Side-chain replacements in a nanobody against D-xylose 1-dehydrogenase

An aspartate flanked by a lysine and an arginine is the most distinctive residue of this site on D-xylose 1-dehydrogenase from Pseudomonadota. Its loop lies near helices bearing prolines, leucine and glutamates. The binder is a 121-residue nanobody, numbered sequentially along its chain rather than by an antibody scheme. All structures and effects on binding come from computational prediction, not from measurement.

Target sequence: MPQAAYATYPSLNGRTVFITGGASGIGATFVDTFHAQGCKVAFVDLDEAAGQALAAKLGAATAWFRRCDVTDADALQAAIKDAAAALGPITVLINNVANDTRQVAAEVTPEAWRKGLAVNLDPTFIASTTVYPIMKAAGGGAIVNLSSINSILTPGELPTYSAAKGAIDSLSKSLARAWGVDHIRVNALSPGWVITPRQLELWLTPEAEADWEKLTALKDRIMPDDIARAALFLAADDSRMMTGQNMIVDAGRT

Starting nanobody: QVQLVESGGGLVQAGGSLRLSCAASGRGLRVYGAGWFRQAPGKEREFVAVVMWGTGETDYAHSVKGRFTISRDNAKNTVYLQMNSLKPEDTAVYYCAVAARLGGGRIRPYWGQGTQVTVSS

Co-folded model of the target and the binder:
Amino acid sequence: MPQAAYATYPSLNGRTVFITGGASGIGATFVDTFHAQGCKVAFVDLDEAAGQALAAKLGAATAWFRRCDVTDADALQAAIKDAAAALGPITVLINNVANDTRQVAAEVTPEAWRKGLAVNLDPTFIASTTVYPIMKAAGGGAIVNLSSINSILTPGELPTYSAAKGAIDSLSKSLARAWGVDHIRVNALSPGWVITPRQLELWLTPEAEADWEKLTALKDRIMPDDIARAALFLAADDSRMMTGQNMIVDAGRT
Amino acid sequence: QVQLVESGGGLVQAGGSLRLSCAASGRGLRVYGAGWFRQAPGKEREFVAVVMWGTGETDYAHSVKGRFTISRDNAKNTVYLQMNSLKPEDTAVYYCAVAARLGGGRIRPYWGQGTQVTVSS
Repeated sequence: MPQAAYATYPSLNGRTVFITGGASGIGATFVDTFHAQGCKVAFVDLDEAAGQALAAKLGAATAWFRRCDVTDADALQAAIKDAAAALGPITVLINNVANDTRQVAAEVTPEAWRKGLAVNLDPTFIASTTVYPIMKAAGGGAIVNLSSINSILTPGELPTYSAAKGAIDSLSKSLARAWGVDHIRVNALSPGWVITPRQLELWLTPEAEADWEKLTALKDRIMPDDIARAALFLAADDSRMMTGQNMIVDAGRT
Repeated sequence: QVQLVESGGGLVQAGGSLRLSCAASGRGLRVYGAGWFRQAPGKEREFVAVVMWGTGETDYAHSVKGRFTISRDNAKNTVYLQMNSLKPEDTAVYYCAVAARLGGGRIRPYWGQGTQVTVSS
């Protein structure tokens, strides 16, 4: 196949984007990708060194970073408001923080369950409701909520994570219906198995490649770039009539 | 078609340093990530380090963290492994691997031939 040339989205130029979990993995790719489209990018993460390095690379005029634990609702709300003060009104929100630590379902305590929801679900709602008055005053916006194909596949070793991602799918539709009148679109984005450094470590064996080929229609691996390009489309005016949907990027896994 | 050229191996005394390199080439090659693996005599091949091409994000085996550094040069499609404070247990054949696409094909792993690293006490 020929070398791919990827779309640019003029409607994103100059917009302020807020991204949770932006210092590593798919989140760091979102930061780079939106910035490359001419966005001003604000992001939070627990990894202060990685976040500071990424913001420095992009430049202080168009990048803003704060170390923030998204399970601290007050800190997350303050970071969103301060980012808007620094970079202008946030009109794109990417809710990306997640933790898919494997569990034995019968052994998950009520406390572990609540902590899983506090990481995987609550920040999506808190960030969305915090940005809502900003987007309303700006005349609209787009919210992209990272879900997972595990909200559909529902593997037994991920009960808390899968529940949270199912809730994100439903919440996205609910907020889309509540906020459509204010020209705010809300969509879920569900990646399949995306290659990270840890998963690249596993994938660089012959056994892992054979397993992937059995489970997908497209035999190529999903890279963070593939997810970021879908997020660009969901944020851009090109998707102006798309809200309350779940866009799945999983190589045909589901 | 995809060629991986490893270099930098050799014999070194414990406490010494070596730098491995692996240059990947091929018409229309696009690299997405790279790593180093090693295999000591009588043992299974084990992970050493990996780097993502786009973000530069890395991961390391626990046994080498703090002593080894993986890096890459995107323009040259080259991955490096700086190995410091070498120990006799680091003795192995070191293999580079890249996750890459050739032309319009799918992304898949490609492996080098290996380079011997020997650490004497």

Replacements are always in the nanobody. Each design is built on and compared with the working design, the best so far. At first this is the starting nanobody, which the prediction cannot place reliably on the target.

For R30→L + R108→Y, the prediction is a decline in affinity from the working design. The replacements remove positive charges from CDR1 and CDR3. Neither version settles into a dependable pose, so contacts cannot explain the difference, and both arginines stay.

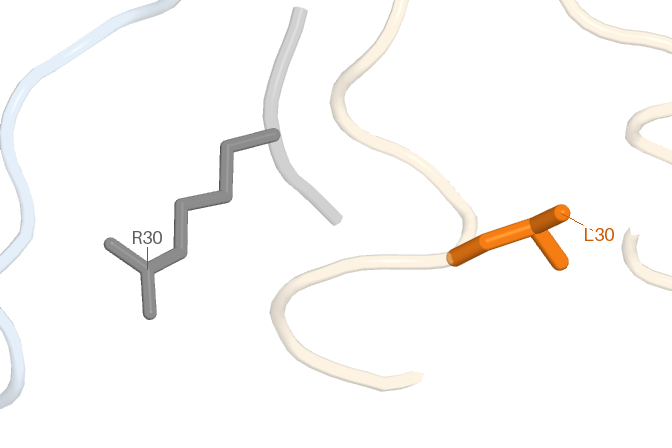
R30→L, with the old binder laid onto the new pose and no target residue near enough to draw; close-ups show old side chains in gray, new ones in orange and target residues in blue. Here and below, any dashes link polar atoms that lie close in one sampled model; the text follows the consensus of the predictions, so the two can differ.

With T58→N + A99→L, the working design is predicted to be outperformed as a binder. A defined pose emerges, in which L99 of CDR3 packs against target I195 and L200, while N58 of CDR2 only grazes target P197. Leucine reaches farther than alanine and plausibly suits this nonpolar patch, although the two replacements are not tested apart. Both are carried forward.

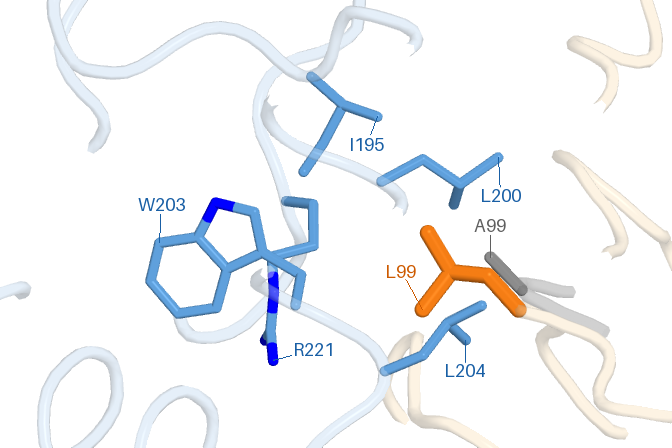
A99→L with target I195, L200, W203, L204 and R221.

Predicted affinity after I107→Y stands below that of the working design. In CDR3, I107 rests against target D220 and forms a backbone hydrogen bond with it. With tyrosine the pose becomes uncertain, perhaps because the larger ring displaces that backbone. Isoleucine is retained.

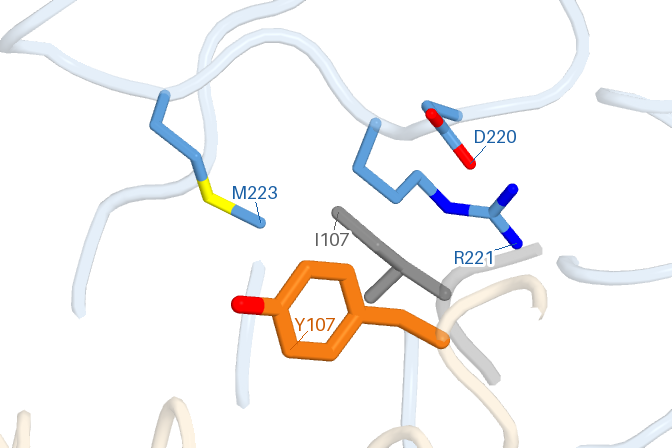
I107→Y with target D220, R221 and M223.

For I107→E + R108→Y, the computed result is a large decline in affinity. Glutamate puts a negative charge where isoleucine meets target D220, and tyrosine removes a positive one that lightly contacts target E209. No reliable pose remains. Both replacements may be poorly matched to these acidic residues, and neither is kept.

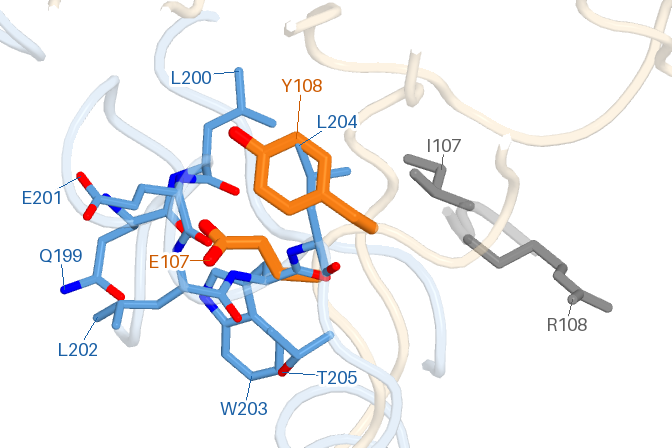
I107→E + R108→Y laid onto the earlier design's pose, with target residues Q199 through T205.

If E57→V + I107→H is introduced, the working design is expected to remain the better binder. E57 of CDR2 lies against target S24 and P197 and hydrogen-bonds to the backbone of target G25. Valine has no polar side-chain group for such a bond, while histidine again alters the residue beside target D220. The model loses its firm placement, and either replacement could be responsible.

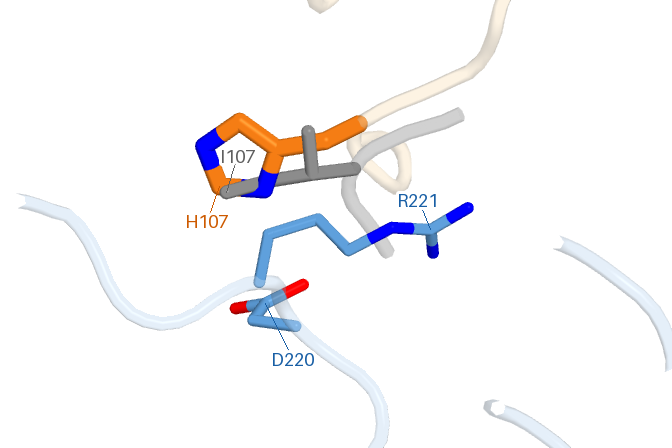
I107→H with target D220 and R221.

Modelled affinity after A34→L + E57→L + V98→M + P109→Y falls below that of the working design. Beforehand, A34 of CDR1 skims target L200, V98 of CDR3 has no consistent partner, and P109 of CDR3 sits against target L204 and E209. The set adds bulk at these positions and removes the E57 carboxylate. The pose turns uncertain, with no single cause identifiable, and the set is dropped.

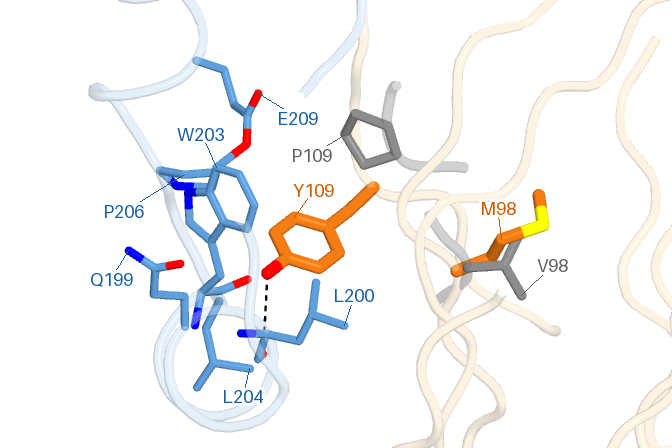
P109→Y + V98→M with target Q199, L200, W203, L204, P206 and E209.

The prediction for M52→R + G105→Y is a loss of affinity. M52 of CDR2 nestles against target I195, T196, P197 and P224, a largely nonpolar surface that probably suits methionine better than charged arginine. G105 of CDR3, at the edge of target D220, may have little room for a ring. The variant cannot be placed with confidence and is set aside.

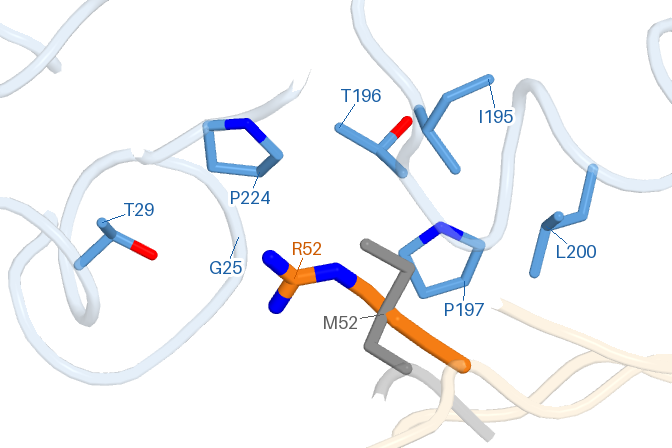
M52→R with target G25, T29, I195, T196, P197, L200 and P224.

With R108→K, the working design is expected to be roughly matched as a binder. Lysine keeps the positive charge and the same marginal contact with target E209, which may explain the similarity. Nanobody M52 gains packing against target L200 without evident benefit, and arginine stays.

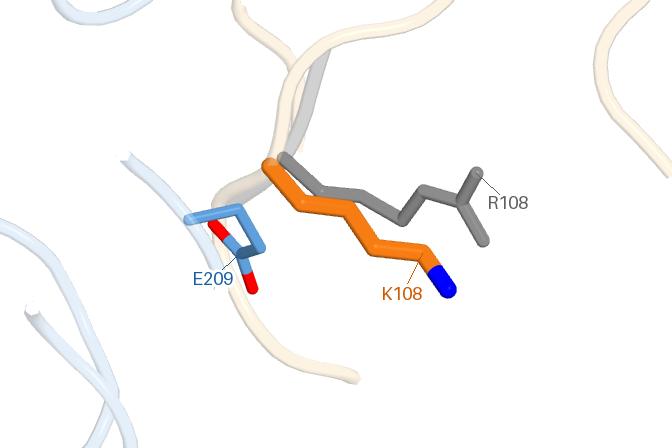
R108→K with target E209.

Computed affinity after G33→I lies below that of the working design. G33 of CDR1 just reaches target L200. Isoleucine might seem a natural partner for leucine, but the pose becomes unreliable, suggesting too little space for a branched side chain. Glycine is retained.

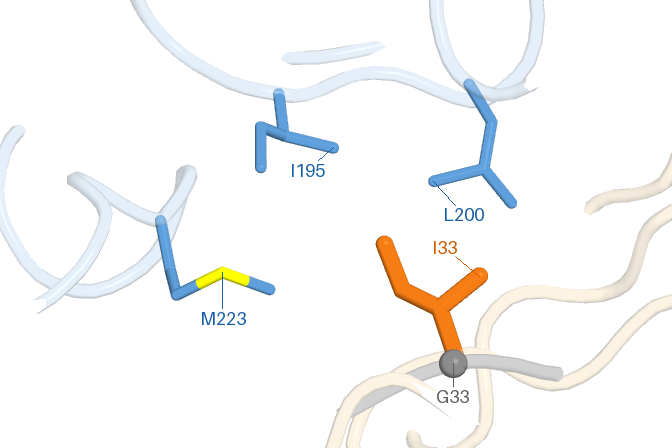
G33→I with target I195, L200 and M223.

For G33→Y, the prediction is a decline in affinity from the working design. The light contact with target L200 again gives way to an unsettled pose, consistent with a position too confined for large residues. Tyrosine is not adopted.

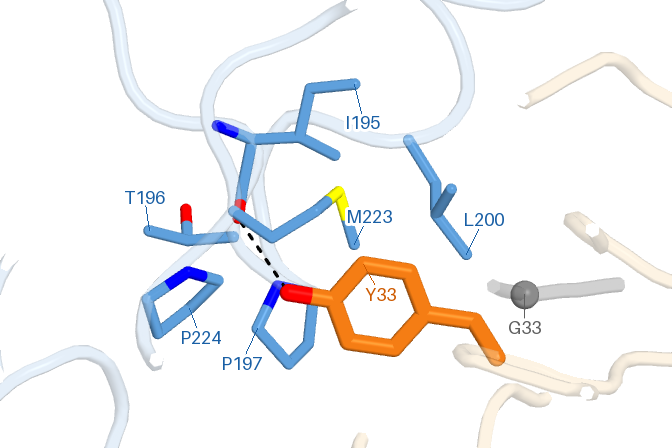
G33→Y with target I195, T196, P197, L200, M223 and P224.

If R101→Y + G105→P goes ahead, the working design is predicted to stay the stronger binder. R101 of CDR3 forms a salt bridge with target D220 that tyrosine cannot reproduce, and proline restricts a flexible backbone position near the same aspartate. Either could account for the loss of a defined pose.

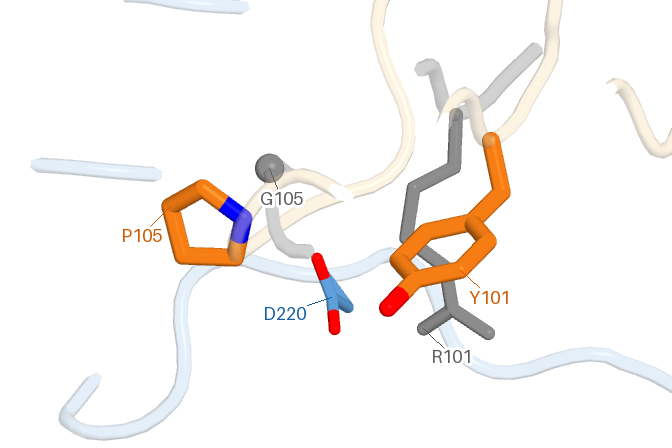
R101→Y + G105→P with target D220.

Predicted affinity after E57→Y stands far below that of the working design. This replacement isolates the residue that contacts target S24, G25 and P197, and no dependable pose survives it. Together with the valine and leucine designs, this suggests that the carboxylate's hydrogen bond to the target backbone is hard to replace with nonpolar or aromatic bulk. Glutamate stays.

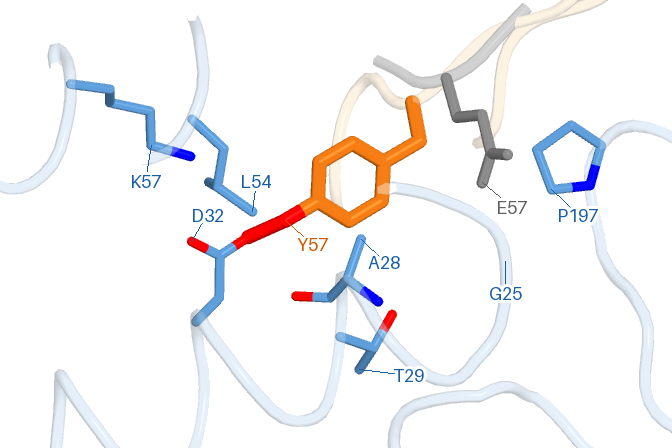
E57→Y with target G25, A28, T29, D32, L54, K57 and P197.

For P109→A, the prediction is an improvement in affinity over the working design. Alanine keeps proline's packing against target L204 but gives up that against E209. Meanwhile, nanobody R108 gains a salt bridge with target E209, and framework residue W111 gains a hydrogen bond to the backbone of target L204. Removing the proline ring probably lets the end of CDR3 settle differently. A109 joins the working design.

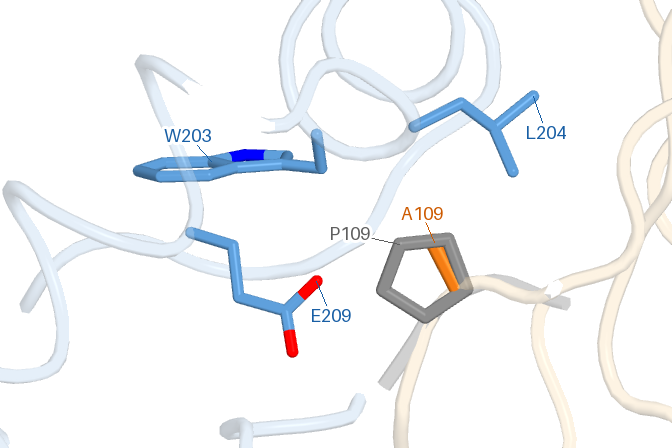
P109→A with target W203, L204 and E209.

With Y32→G + G35→L + V98→A + R106→K, the working design is expected to be much the better binder. Y32 of CDR1 loses the ring that lies against target M223, while G35 and V98, both at the fringe of target L204, change size. In CDR3, R106 forms a salt bridge with target E213 and leans on K219 and D220, and lysine at least preserves its charge. The pose is no longer reliable, and the cause cannot be narrowed to one replacement.

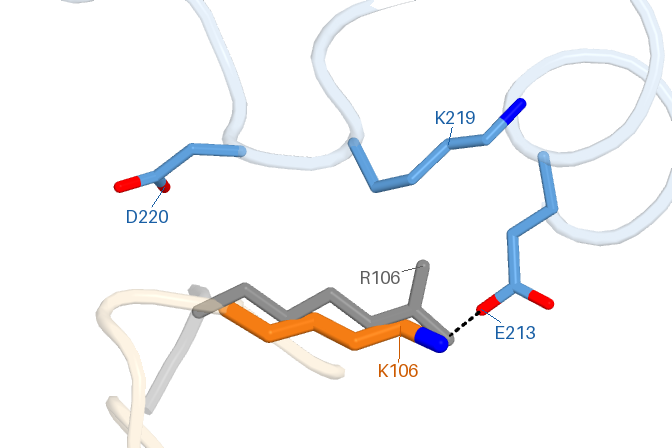
R106→K with target E213, K219 and D220.

Modelled affinity after G103→E + R106→W is about level with that of the working design. Position 103 in CDR3 has no steady target contact before or after. W106 keeps the packing on target K219 and D220 but loses the salt bridge to E213, and nanobody W111 loses its hydrogen bond. The broad ring may compensate for these losses. The working design is unchanged.

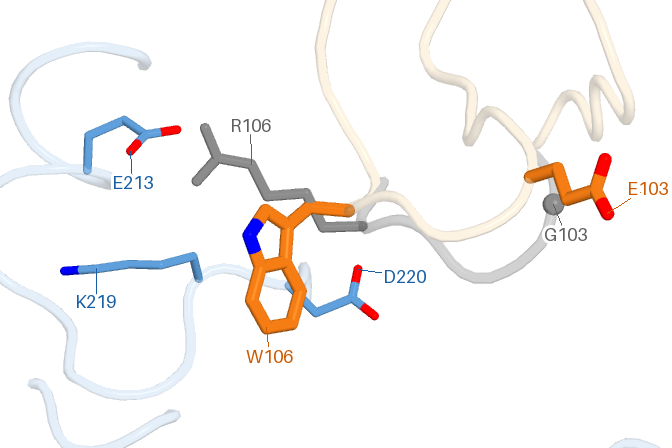
R106→W + G103→E with target E213, K219 and D220.

The computed effect of V50→R + D59→Y + R106→L + R108→G is a steep decline in affinity. In CDR2, arginine replaces a valine packed against target L200 and E201, and tyrosine replaces an aspartate close to the like charge of target E201. CDR3 loses the arginines paired with target E213 and E209. Any relief of repulsion appears outweighed, since no firm pose remains, and the set is discarded.

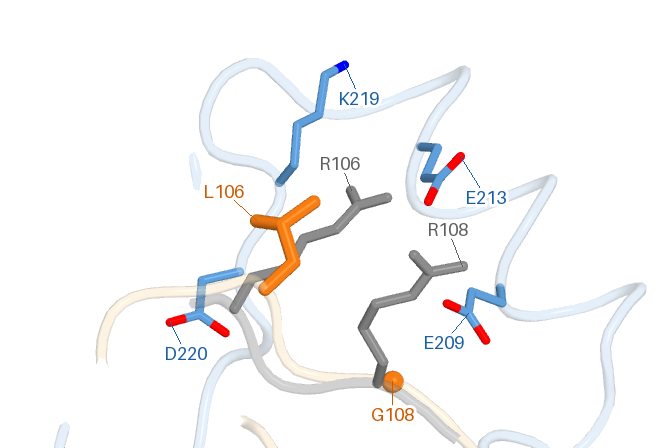
R106→L + R108→G laid onto the earlier design's pose, with target E209, E213, K219 and D220.

With G33→A + D59→L + G103→E + R106→W, the working design is predicted to be outperformed by a wide margin. L59 exchanges a like-charge encounter with target E201 for packing against P197 and E201, and the small A33 keeps the light contact with target L200. E103 and W106 behave as before, and the W111 hydrogen bond is again lost. Because that pair alone is about neutral, the gain points to the other two replacements. Contacts favor D59→L as the explanation, though no design separates it from G33→A. All four are kept.

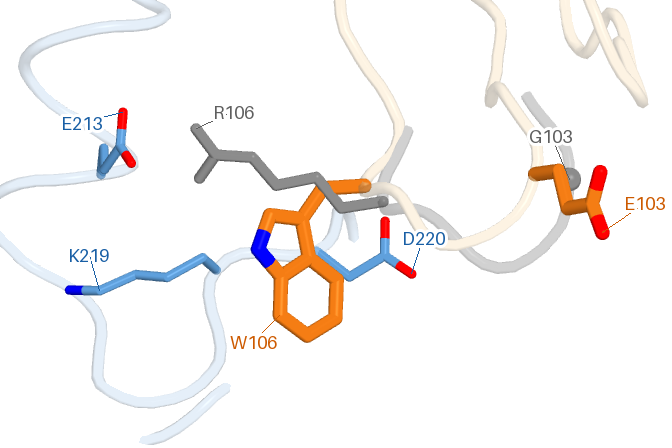
R106→W + G103→E with target E213, K219 and D220.

This design is the best overall, with a confidently modelled interface and predicted affinity far above the start. It carries G33→A + T58→N + D59→L + A99→L + G103→E + R106→W + P109→A.

Final nanobody: QVQLVESGGGLVQAGGSLRLSCAASGRGLRVYAAGWFRQAPGKEREFVAVVMWGTGENLYAHSVKGRFTISRDNAKNTVYLQMNSLKPEDTAVYYCAVLARLEGGWIRAYWGQGTQVTVSS

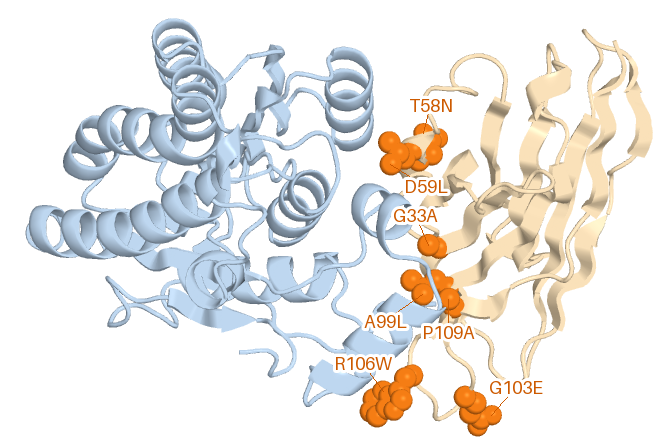
The final complex, with the target pale blue, the binder pale orange and side chains that differ from the start as orange spheres.

For this target, the predictions favor nonpolar packing supported by specific polar contacts. The target stretch from I195 to L204 takes aliphatic residues at nanobody V50, M52, L59 and L99, and aromatic ones at framework F37, F47 and W111. The loop around target D220 takes a positive charge at R101, a backbone hydrogen bond and aliphatic packing at I107, and a long or broad side chain at 106, while Y32 covers target M223. Glutamate at 57 bonds to the target G25 backbone. Positive R108 pairs with target E209 and E213, and alanine is preferred to proline at 109, where the backbone bonds to target E209.

The predictions disfavor large side chains at nanobody position 33 and tyrosine at 57 or 107. Less certainly, since the evidence comes from combined replacements, they argue against an acid at 59 or 107, arginine at 50 or 52, and loss of the positive charge at 101 or 108.